# Designing an antibody against a Rothia single-stranded DNA-binding protein

Target, possibly one domain of the full protein: MGNLADDPVLRYGPDGKAWVSGRIIENKKDRYDPITKTWVKNENKLVLSYKLSGALAEHFAQSAKKGQRWVITGDLVTREFEKDGVRRSMTEIIGTDAAASVMFGTTSFTRASSGHH

Starting antibody Fv: VH: EVQLQESGPSLVKPSQTLSLTCSVTGDSDSSHEVSWIRKFPGNKLEYMGYIDNDGDTSYHPSLKSRISITRDTSKNQYYLQLNSVTTEDTATYYCASDPKGVWGAGTTVTVSS VL: DIVLTQSPATLSVTPGDSVSLSCRASQSVRNVLHWYQQKSHESPRLLIKYATIRESGIPSRFSGSGSGTDFTLSINSVETEDFGMYFCQQTRSQVRTFGGGTKLEIK

Structure prediction before any mutation:
């Protein structure tokens, strides 16, 4: 769970399958210090790449915006690749579902139309 | 917040290579897709191609043999190279941040001898 | 490639008129169609995404409708700042395409 770093980027492959990718930023929970009776801020962040596919990707791209708080559920995977001549690895969530958080805002629901088989 | 600006020559001779730069400001953490679009005389728009946040590119099939889109993430700059230009490549060239719908102001390039 | 046909090519109106601009696709793009405005000497501005969703900061007089192959951009009570070019774009396919545009001009 965290805040979207950017607007979702929807694209379609040669087979017509929808994909969305992006980054989600999770601030770690603050810790209660029972001695001082205060919450201690956790300055660490988790930045995680996510990918969604199919109808989920289409609905997400139409619903989500930069800065909104979302829950993305799915499988964590780590892949290696080469970017700008440097070997890199990236851990990403291959999402199976996504939900808007209402902790700091409100949302509305619109049923998907004509989303038949 | 996000701003894009194209720069490069306004006149290029036939058979030469057209090189343009897109400078992105206002969002240095960008993981967005940057696209190149051109507008021909007569208001026809052509989507030329894009480079995504992983550095992967996709090109319009008609341009695939002579187009190159690259980037320098440390400078927040994106580059268009179009080889072997002809007078039919005369157009206003835009870079854009998809799907944010933010475009640069455009730069007009005339291909003429 | 998916061809988008916009009509009319030119639409002459008086401020205060309500107008509709048409975009027809050669094959279904479902709802993956977007509308842009381009005024003289300005960059294109996104108005409507996914056929019906108005972009932040776009006045409520702009609305979009349609799905599949037939799409409409409606402007209720045209203002003088609305004159310019209007383009539809599909991003449903890997090869993204634009319509030929509709020029909205003062009568």
């Amino acid at each position: 769970m965290g805040n979207l770093a950017d607007d979702p980027v929807l694209r379609y492959g040669p087979d017509g399958k929808a994909w969305v990718s992006g980054r989600i930023i999770e601030n770690k929970k603050d810790r209660y210090d029972p001695i001082t009776k205060t919450w201690v801020k956790n300055e660490n962040k988790l930045v995680l790449s996510y990918k969604l596919s199919g109808a989920l990707a289409e609905h997400f791209a139409q619903s989500a915006k930069k800065g909104q708080r979302w829950v993305i559920t799915g499988d964590l995977v780590t892949r290696e690749f080469e970017k700008d001549g440097v070997r890199r690895s990236m851990t990403e969530i291959i999402g199976t579902d996504a939900a808007a958080s209402v902790m700091f805002g409100t949302t509305s629901f619109t049923r998907a139309s004509s989303g038949h088989h | 917040e996000v701003q894009l600006q194209e720069s490069g020559p306004s006149l290029v001779k036939p058979s030469q290579t057209l090189s343009l730069t897109c400078s992105v400001t206002g969002d240095s953490d960008s993981s967005h897709e940057v696209s190149w679009i051109r507008k021909f005389p007569g208001n026809k728009l052509e989507y030329m191609g894009y480079i995504d946040n992983d550095g992967d590119t996709s090109y319009h099939p008609s341009l695939k043999s002579r187009i190159s889109i690259t980037r320098d993430t440390s400078k927040n700059q994106y580059y268009l190279q179009l080889n072997s230009v002809t007078t039919e490549d005369t157009a206003t060239y835009y870079c854009a941040s998809d799907p944010k719908g933010v475009w640069g102001a455009g730069t007009t390039v005339t291909v003429s001898s | 490639d998916i061809v988008l046909t916009q009509s009319p090519a030119t639409l002459s109106v008086t401020p205060g008129d309500s107008v509709s601009l048409s975009c027809r696709a050669s094959q279904s793009v479902r709802n993956v169609l977007h509308w842009y405005q381009q005024k003289s000497h300005e960059s294109p501005r996104l108005l409507i995404k996914y056929a019906t969703i108005r972009e932040s900061g776009i006045p409520s007089r702009f609305s979009g409708s349609g799905s599949g192959t037939d799409f409409t951009l409606s402007i209720n009570s045209v203002e003088t700042e609305d004159f310019g070019m209007y383009f539809c774009q599909q991003t449903r396919s890997q090869v993204r395409t634009f319509g030929g545009g509709t020029k909205l001009e003062i009568k």

Heavy-chain residues carry the prefix H:, light-chain residues L:, and target residues none. Numbering runs sequentially along each chain.

The starting heavy chain meets the target's loop around D6 to V9, along with K66 and the strand residue R79. The light chain reaches L10, Y12, P14, K65 and a helix bearing E58, A61 and Q62. All structures and outcomes here are computed predictions, not measurements. Each step is compared with the current lead, the best design so far.

## Step 1

Q: L:Y50, in CDR-L2, rests against L10, A61 and Q62. If my budget covers only gains in predicted binding, does L:Y50→M qualify?

A: It doesn't; predicted binding goes down, and the starting design remains the lead. The variant has no reliable pose. A flexible methionine may be a poor substitute for a flat ring here.

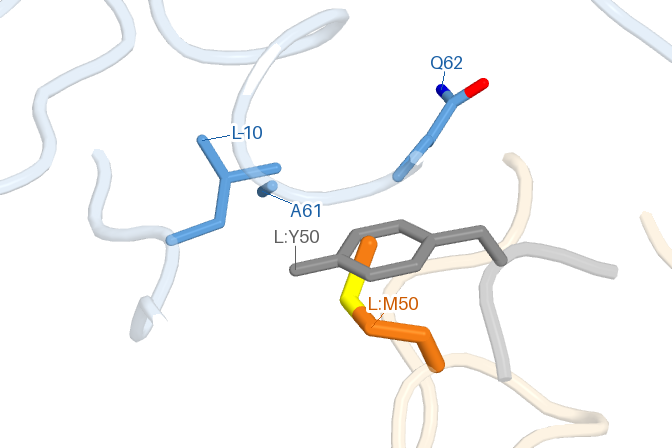
L:Y50→M beside L10, A61 and Q62, with the old side chain gray, the new one orange and target residues blue. In every panel, a dashed line is a polar contact in that particular model; the text counts only contacts that most of the models share.

## Step 2

Q: H:H32, in CDR-H1, has no consistent target contact. True or false: H:H32→K would cost some predicted binding.

A: False; predicted binding is about the same, and the lead stands. The lysine only grazes D6, probably too little for their opposite charges to help.

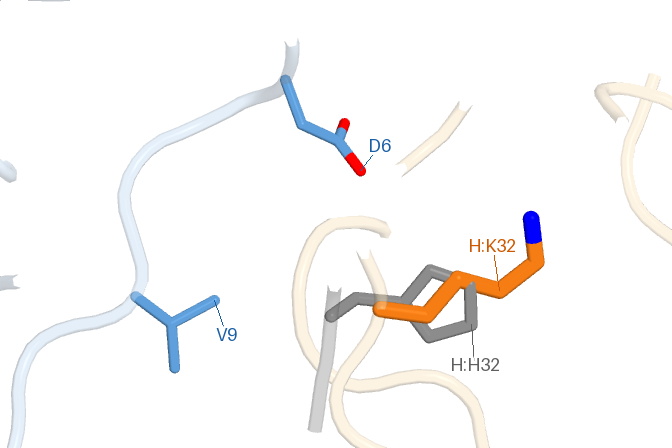
H:H32→K with target D6 and V9.

## Step 3

Q: H:N53, in CDR-H2, just brushes K83. In what direction, if any, would H:N53→H move modelled binding?

A: Upward, and this becomes the current lead. The histidine lies against G22 and R23, while H:D56 gains a salt bridge to R79 and H:D98 meets V9. Glycine leaves a strand's backbone exposed, which plausibly gives the ring a flat seat.

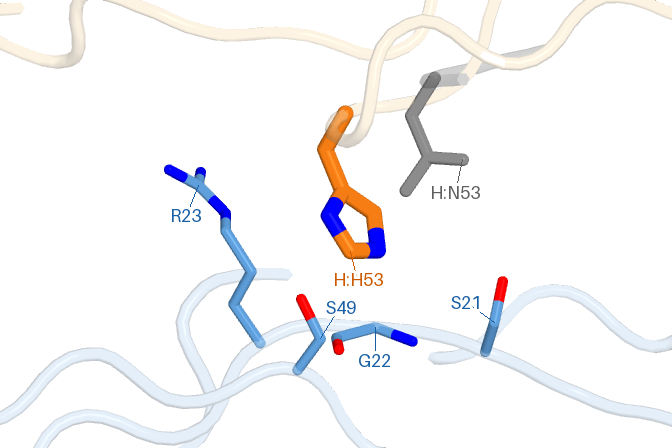
H:N53→H with target S21, G22, R23 and S49.

## Step 4

Q: With H:H53 in place, H:H32 still has no regular partner. Does H:H32→K earn a place in a budget reserved for predicted gains?

A: No; predicted binding falls, and the swap is dropped. The lysine again skims D6. H:D27 pairs with K66, H:E33 meets V9 and H:P99 meets D7, but the H:D56 salt bridge to R79 disappears. That loss may outweigh the gains, though the contacts don't settle it.

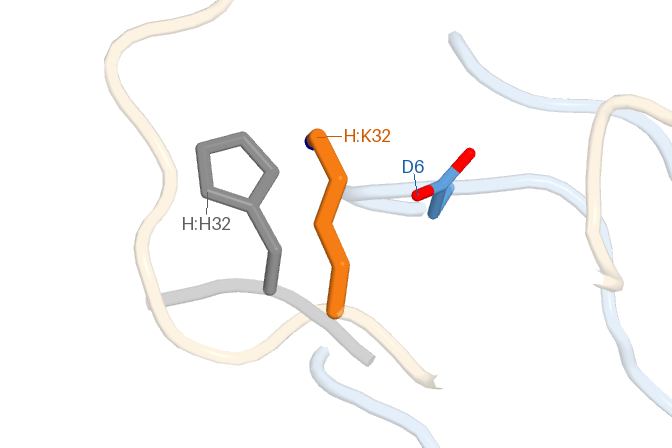
H:H32→K with target D6.

## Step 5

Q: H:D54, in CDR-H2, hydrogen-bonds to S49, leans on M90 and sits near the like-charged E92. True or false: H:D54→S would weaken predicted binding.

A: True, so the aspartate stays. Serine keeps only the M90 contact. The S49 bond and a negative charge in the region of R79 seem worth more than relief from E92.

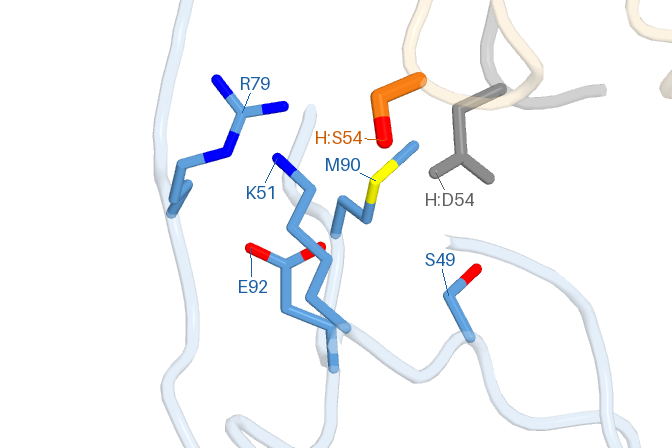
H:D54→S with target S49, K51, R79, M90 and E92.

## Step 6

Q: L:Y50 touches L10, A61 and Q62 and hydrogen-bonds to the L10 backbone. L:R92, in CDR-L3, lies against Y12. Which way, if any, would L:Y50→L with L:R92→Q move computed binding?

A: Sharply downward, and neither swap is kept. The model finds no dependable pose. Losing the ring at L:50 echoes step 1, but losing the arginine against Y12 could also matter.

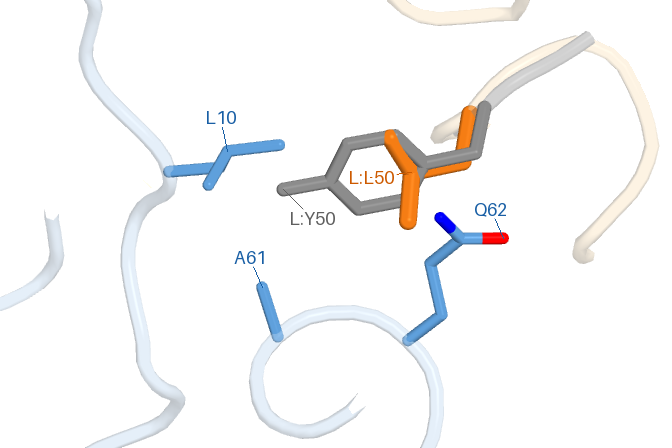
L:Y50→L, with the variant laid onto the earlier design's pose, beside target L10, A61 and Q62.

## Step 7

Q: H:P99, in CDR-H3, sits against D6 and V9. If I pay only for predicted improvements, does H:P99→A qualify?

A: It qualifies; predicted binding rises, making this the current lead. Alanine keeps the D6 contact and forms a backbone-to-backbone hydrogen bond with D7, while L:Q94 picks up G13. Proline lacks a backbone NH and restricts the loop, so replacing it likely permits the new bond.

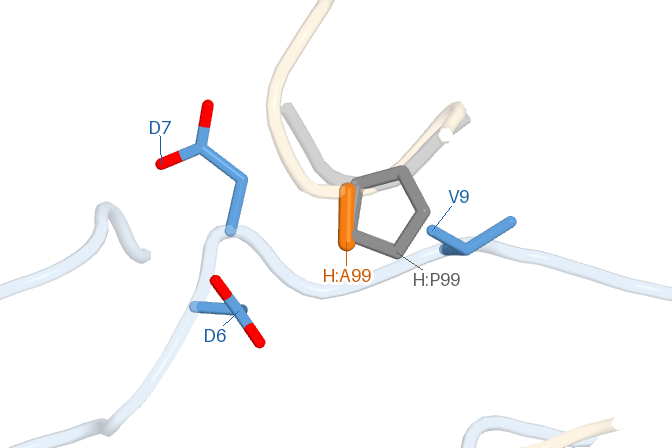
H:P99→A with target D6, D7 and V9.

## Step 8

Q: H:A99 now touches D6 and bonds to the D7 backbone. True or false: H:A99→H would give up some modelled binding.

A: True; the predicted loss is large, and alanine stays. Histidine touches D6 and V9 and still bonds to the D7 backbone, but H:D54 loses a salt bridge to R79 and H:K100 stops packing against D6. The bulkier ring probably pushes the binder out of register.

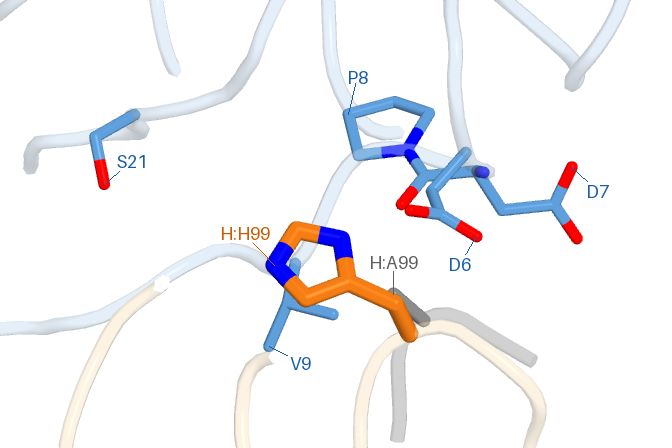
H:A99→H with target D6, D7, P8, V9 and S21.

## Step 9

Q: In the lead carrying H:H53 and H:A99, H:H32 makes no lasting contact. Where would H:H32→K take predicted binding?

A: Nowhere much, so the lead is unchanged. Lysine now lies against R23, and H:D27 pairs with K66. H:E33 replaces H:D29 as an acid near D6, so one repulsion may simply be traded for another.

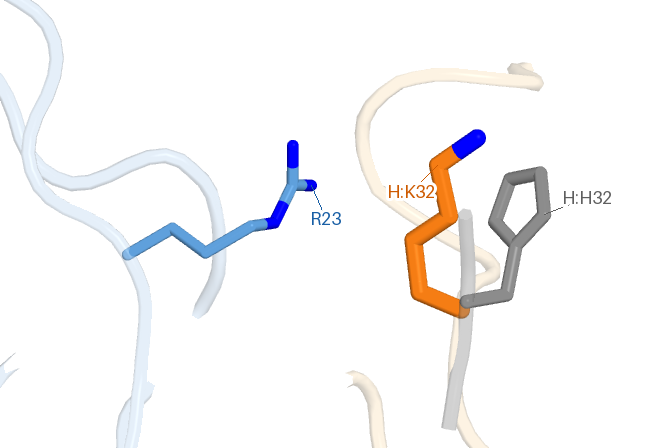
H:H32→K with target R23.

## Step 10

Q: L:R30, in CDR-L1, forms a salt bridge with E58 and touches H117. Would L:R30→S make the cut if only predicted gains count?

A: It wouldn't; predicted binding is flat, and arginine stays. Serine holds no consistent contact, which suggests the salt bridge adds little, as is common for pairs exposed to water.

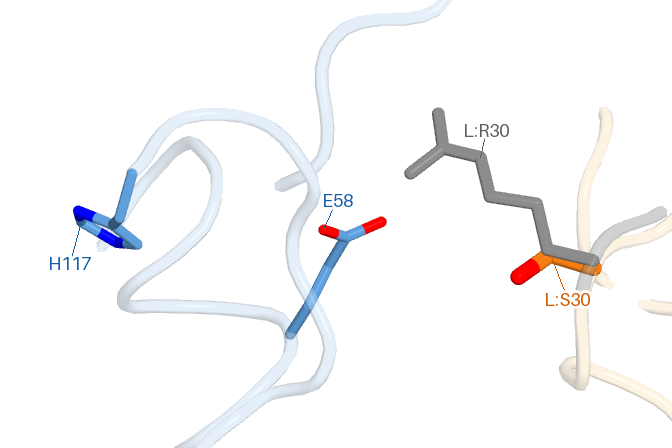
L:R30→S with target E58 and H117.

## Step 11

Q: In CDR-H2, H:Y50 rests on R11 and W19, while H:D54 bonds to S49, pairs with R79, touches M90 and lies near E92. True or false: H:Y50→R with H:D54→Y would cost predicted binding.

A: True, and heavily; both are discarded. No trustworthy pose emerges. Arginine could repel R11, and tyrosine removes the charge that pairs with R79, but their effects cannot be separated.

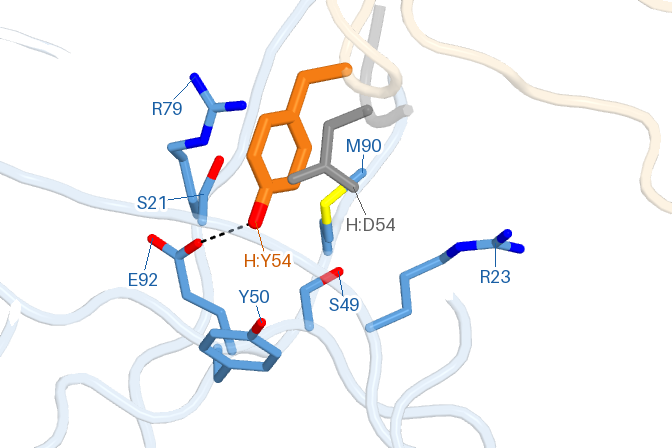
H:D54→Y with target S21, R23, S49, Y50, R79, M90 and E92.

## Step 12

Q: L:Y50 covers L10, A61 and Q62. In what direction, if any, would L:Y50→W shift computed binding?

A: It stays about level, and the lead holds. Tryptophan covers the same residues. The patch seems to accept another aromatic ring without rewarding extra size.

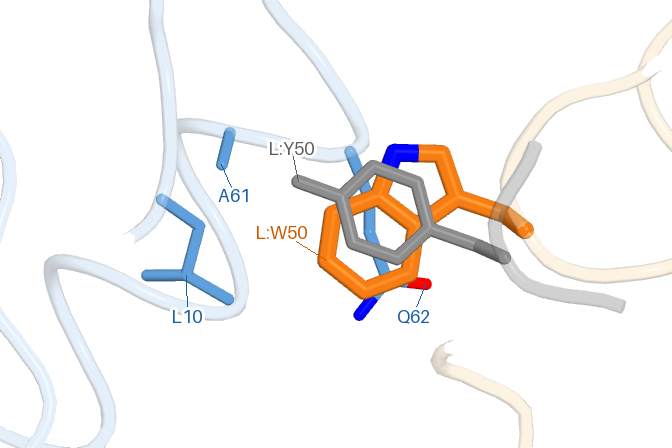
L:Y50→W with target L10, A61 and Q62.

## Step 13

Q: Neither H:S30 nor H:H32, both in CDR-H1, holds a target contact. Does H:S30→G with H:H32→K fit a budget limited to predicted gains?

A: It doesn't; predicted binding hardly moves, and neither is adopted. The glycine backbone bonds to R23, lysine lies against R23, and H:H53 reaches S49. However, H:E33 loses a salt bridge to R11, and H:D27 replaces H:D29 near D6. The gains and losses may cancel.

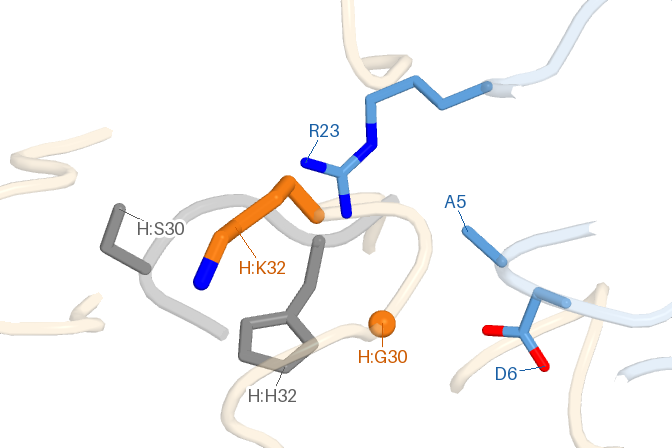
H:S30→G and H:H32→K, with the old binder laid onto the new pose, beside target A5, D6 and R23.

## Step 14

Q: H:D54 engages S49, R79 and M90, close to E92. True or false: H:D54→F would lower modelled binding.

A: True; modelled binding drops, and aspartate remains. Phenylalanine spreads over S49, K51, M90 and E92 but makes neither the hydrogen bond nor the salt bridge. H:Y50 also leaves W19, and H:D29 moves away from D6. Nonpolar bulk apparently cannot replace the polar bonds.

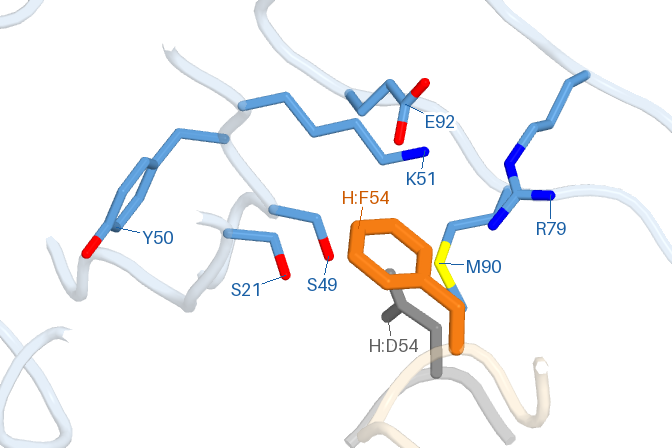
H:D54→F with target S21, S49, Y50, K51, R79, M90 and E92.

## Step 15

Q: H:D54 has the same partners, and L:S93, in CDR-L3, grazes Y12. Which way, if any, would H:D54→L with L:S93→G send predicted binding?

A: Downward, so both are left behind. Leucine touches only M90, and glycine still grazes Y12. H:Y50 loses its packing against W19, as does H:K100 against D6. Given steps 5 and 14, the missing aspartate is the likelier cause, though neither swap is isolated.

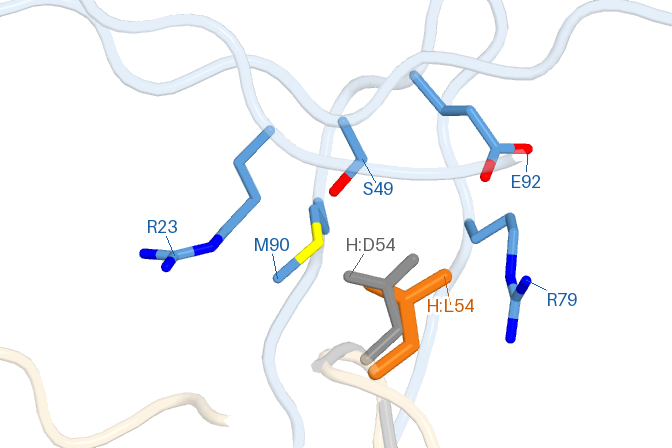
H:D54→L with target R23, S49, R79, M90 and E92.

## Step 16

Q: H:G101, in CDR-H3, has no regular target contact, and L:Y50 sits on L10, A61 and Q62. Spending only on predicted gains, would I take H:G101→S with L:Y50→F?

A: Yes; predicted binding goes up, and this becomes the current lead. Serine makes no consistent contact, and phenylalanine keeps tyrosine's partners, so the contacts don't explain the gain. Serine might steady the loop, or the patch might prefer a less polar ring; neither swap can take the credit alone.

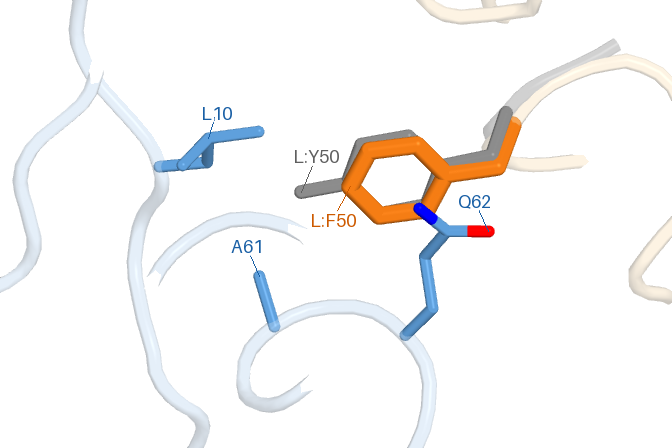
L:Y50→F with target L10, A61 and Q62.

## The resulting design

The best design overall carries H:N53→H, H:P99→A, H:G101→S and L:Y50→F. Its predicted binding is far better than the start's, with moderate confidence in the modelled interface.

Final sequence: VH: EVQLQESGPSLVKPSQTLSLTCSVTGDSDSSHEVSWIRKFPGNKLEYMGYIDHDGDTSYHPSLKSRISITRDTSKNQYYLQLNSVTTEDTATYYCASDAKSVWGAGTTVTVSS VL: DIVLTQSPATLSVTPGDSVSLSCRASQSVRNVLHWYQQKSHESPRLLIKFATIRESGIPSRFSGSGSGTDFTLSINSVETEDFGMYFCQQTRSQVRTFGGGTKLEIK

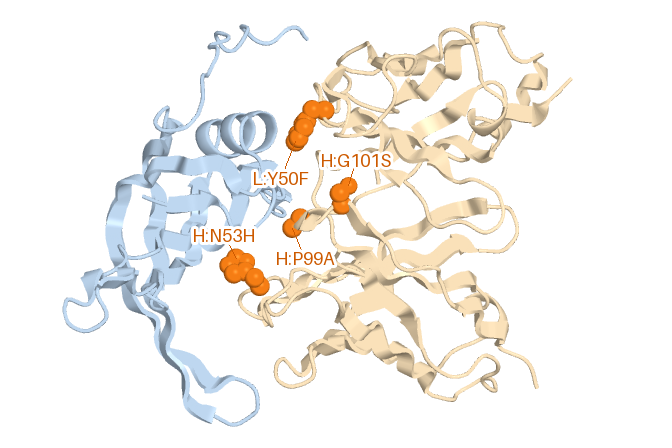
The whole final complex, with the target pale blue, the binder pale orange and side chains that differ from the start as orange spheres.

## What this target wants

On the heavy chain, the predictions favor histidine at H:53, lying along S21 to R23, and aspartate at H:54, bonding with S49 and R79. They favor a small alanine at H:99, whose backbone can pair with D7. On the light chain, they favor an aromatic ring at L:50 over L10, A61 and Q62, with phenylalanine doing best when accompanied by H:S101. H:Y50 against R11 and L:R92 against Y12 seem prudent to keep, though each was changed only alongside another swap.

The predictions argue against neutral replacements for H:D54, a bulky histidine at H:99 and non-aromatic side chains at L:50. Lysine at H:32 brings no predicted gain in any background tried, and the L:R30 salt bridge to E58 appears dispensable.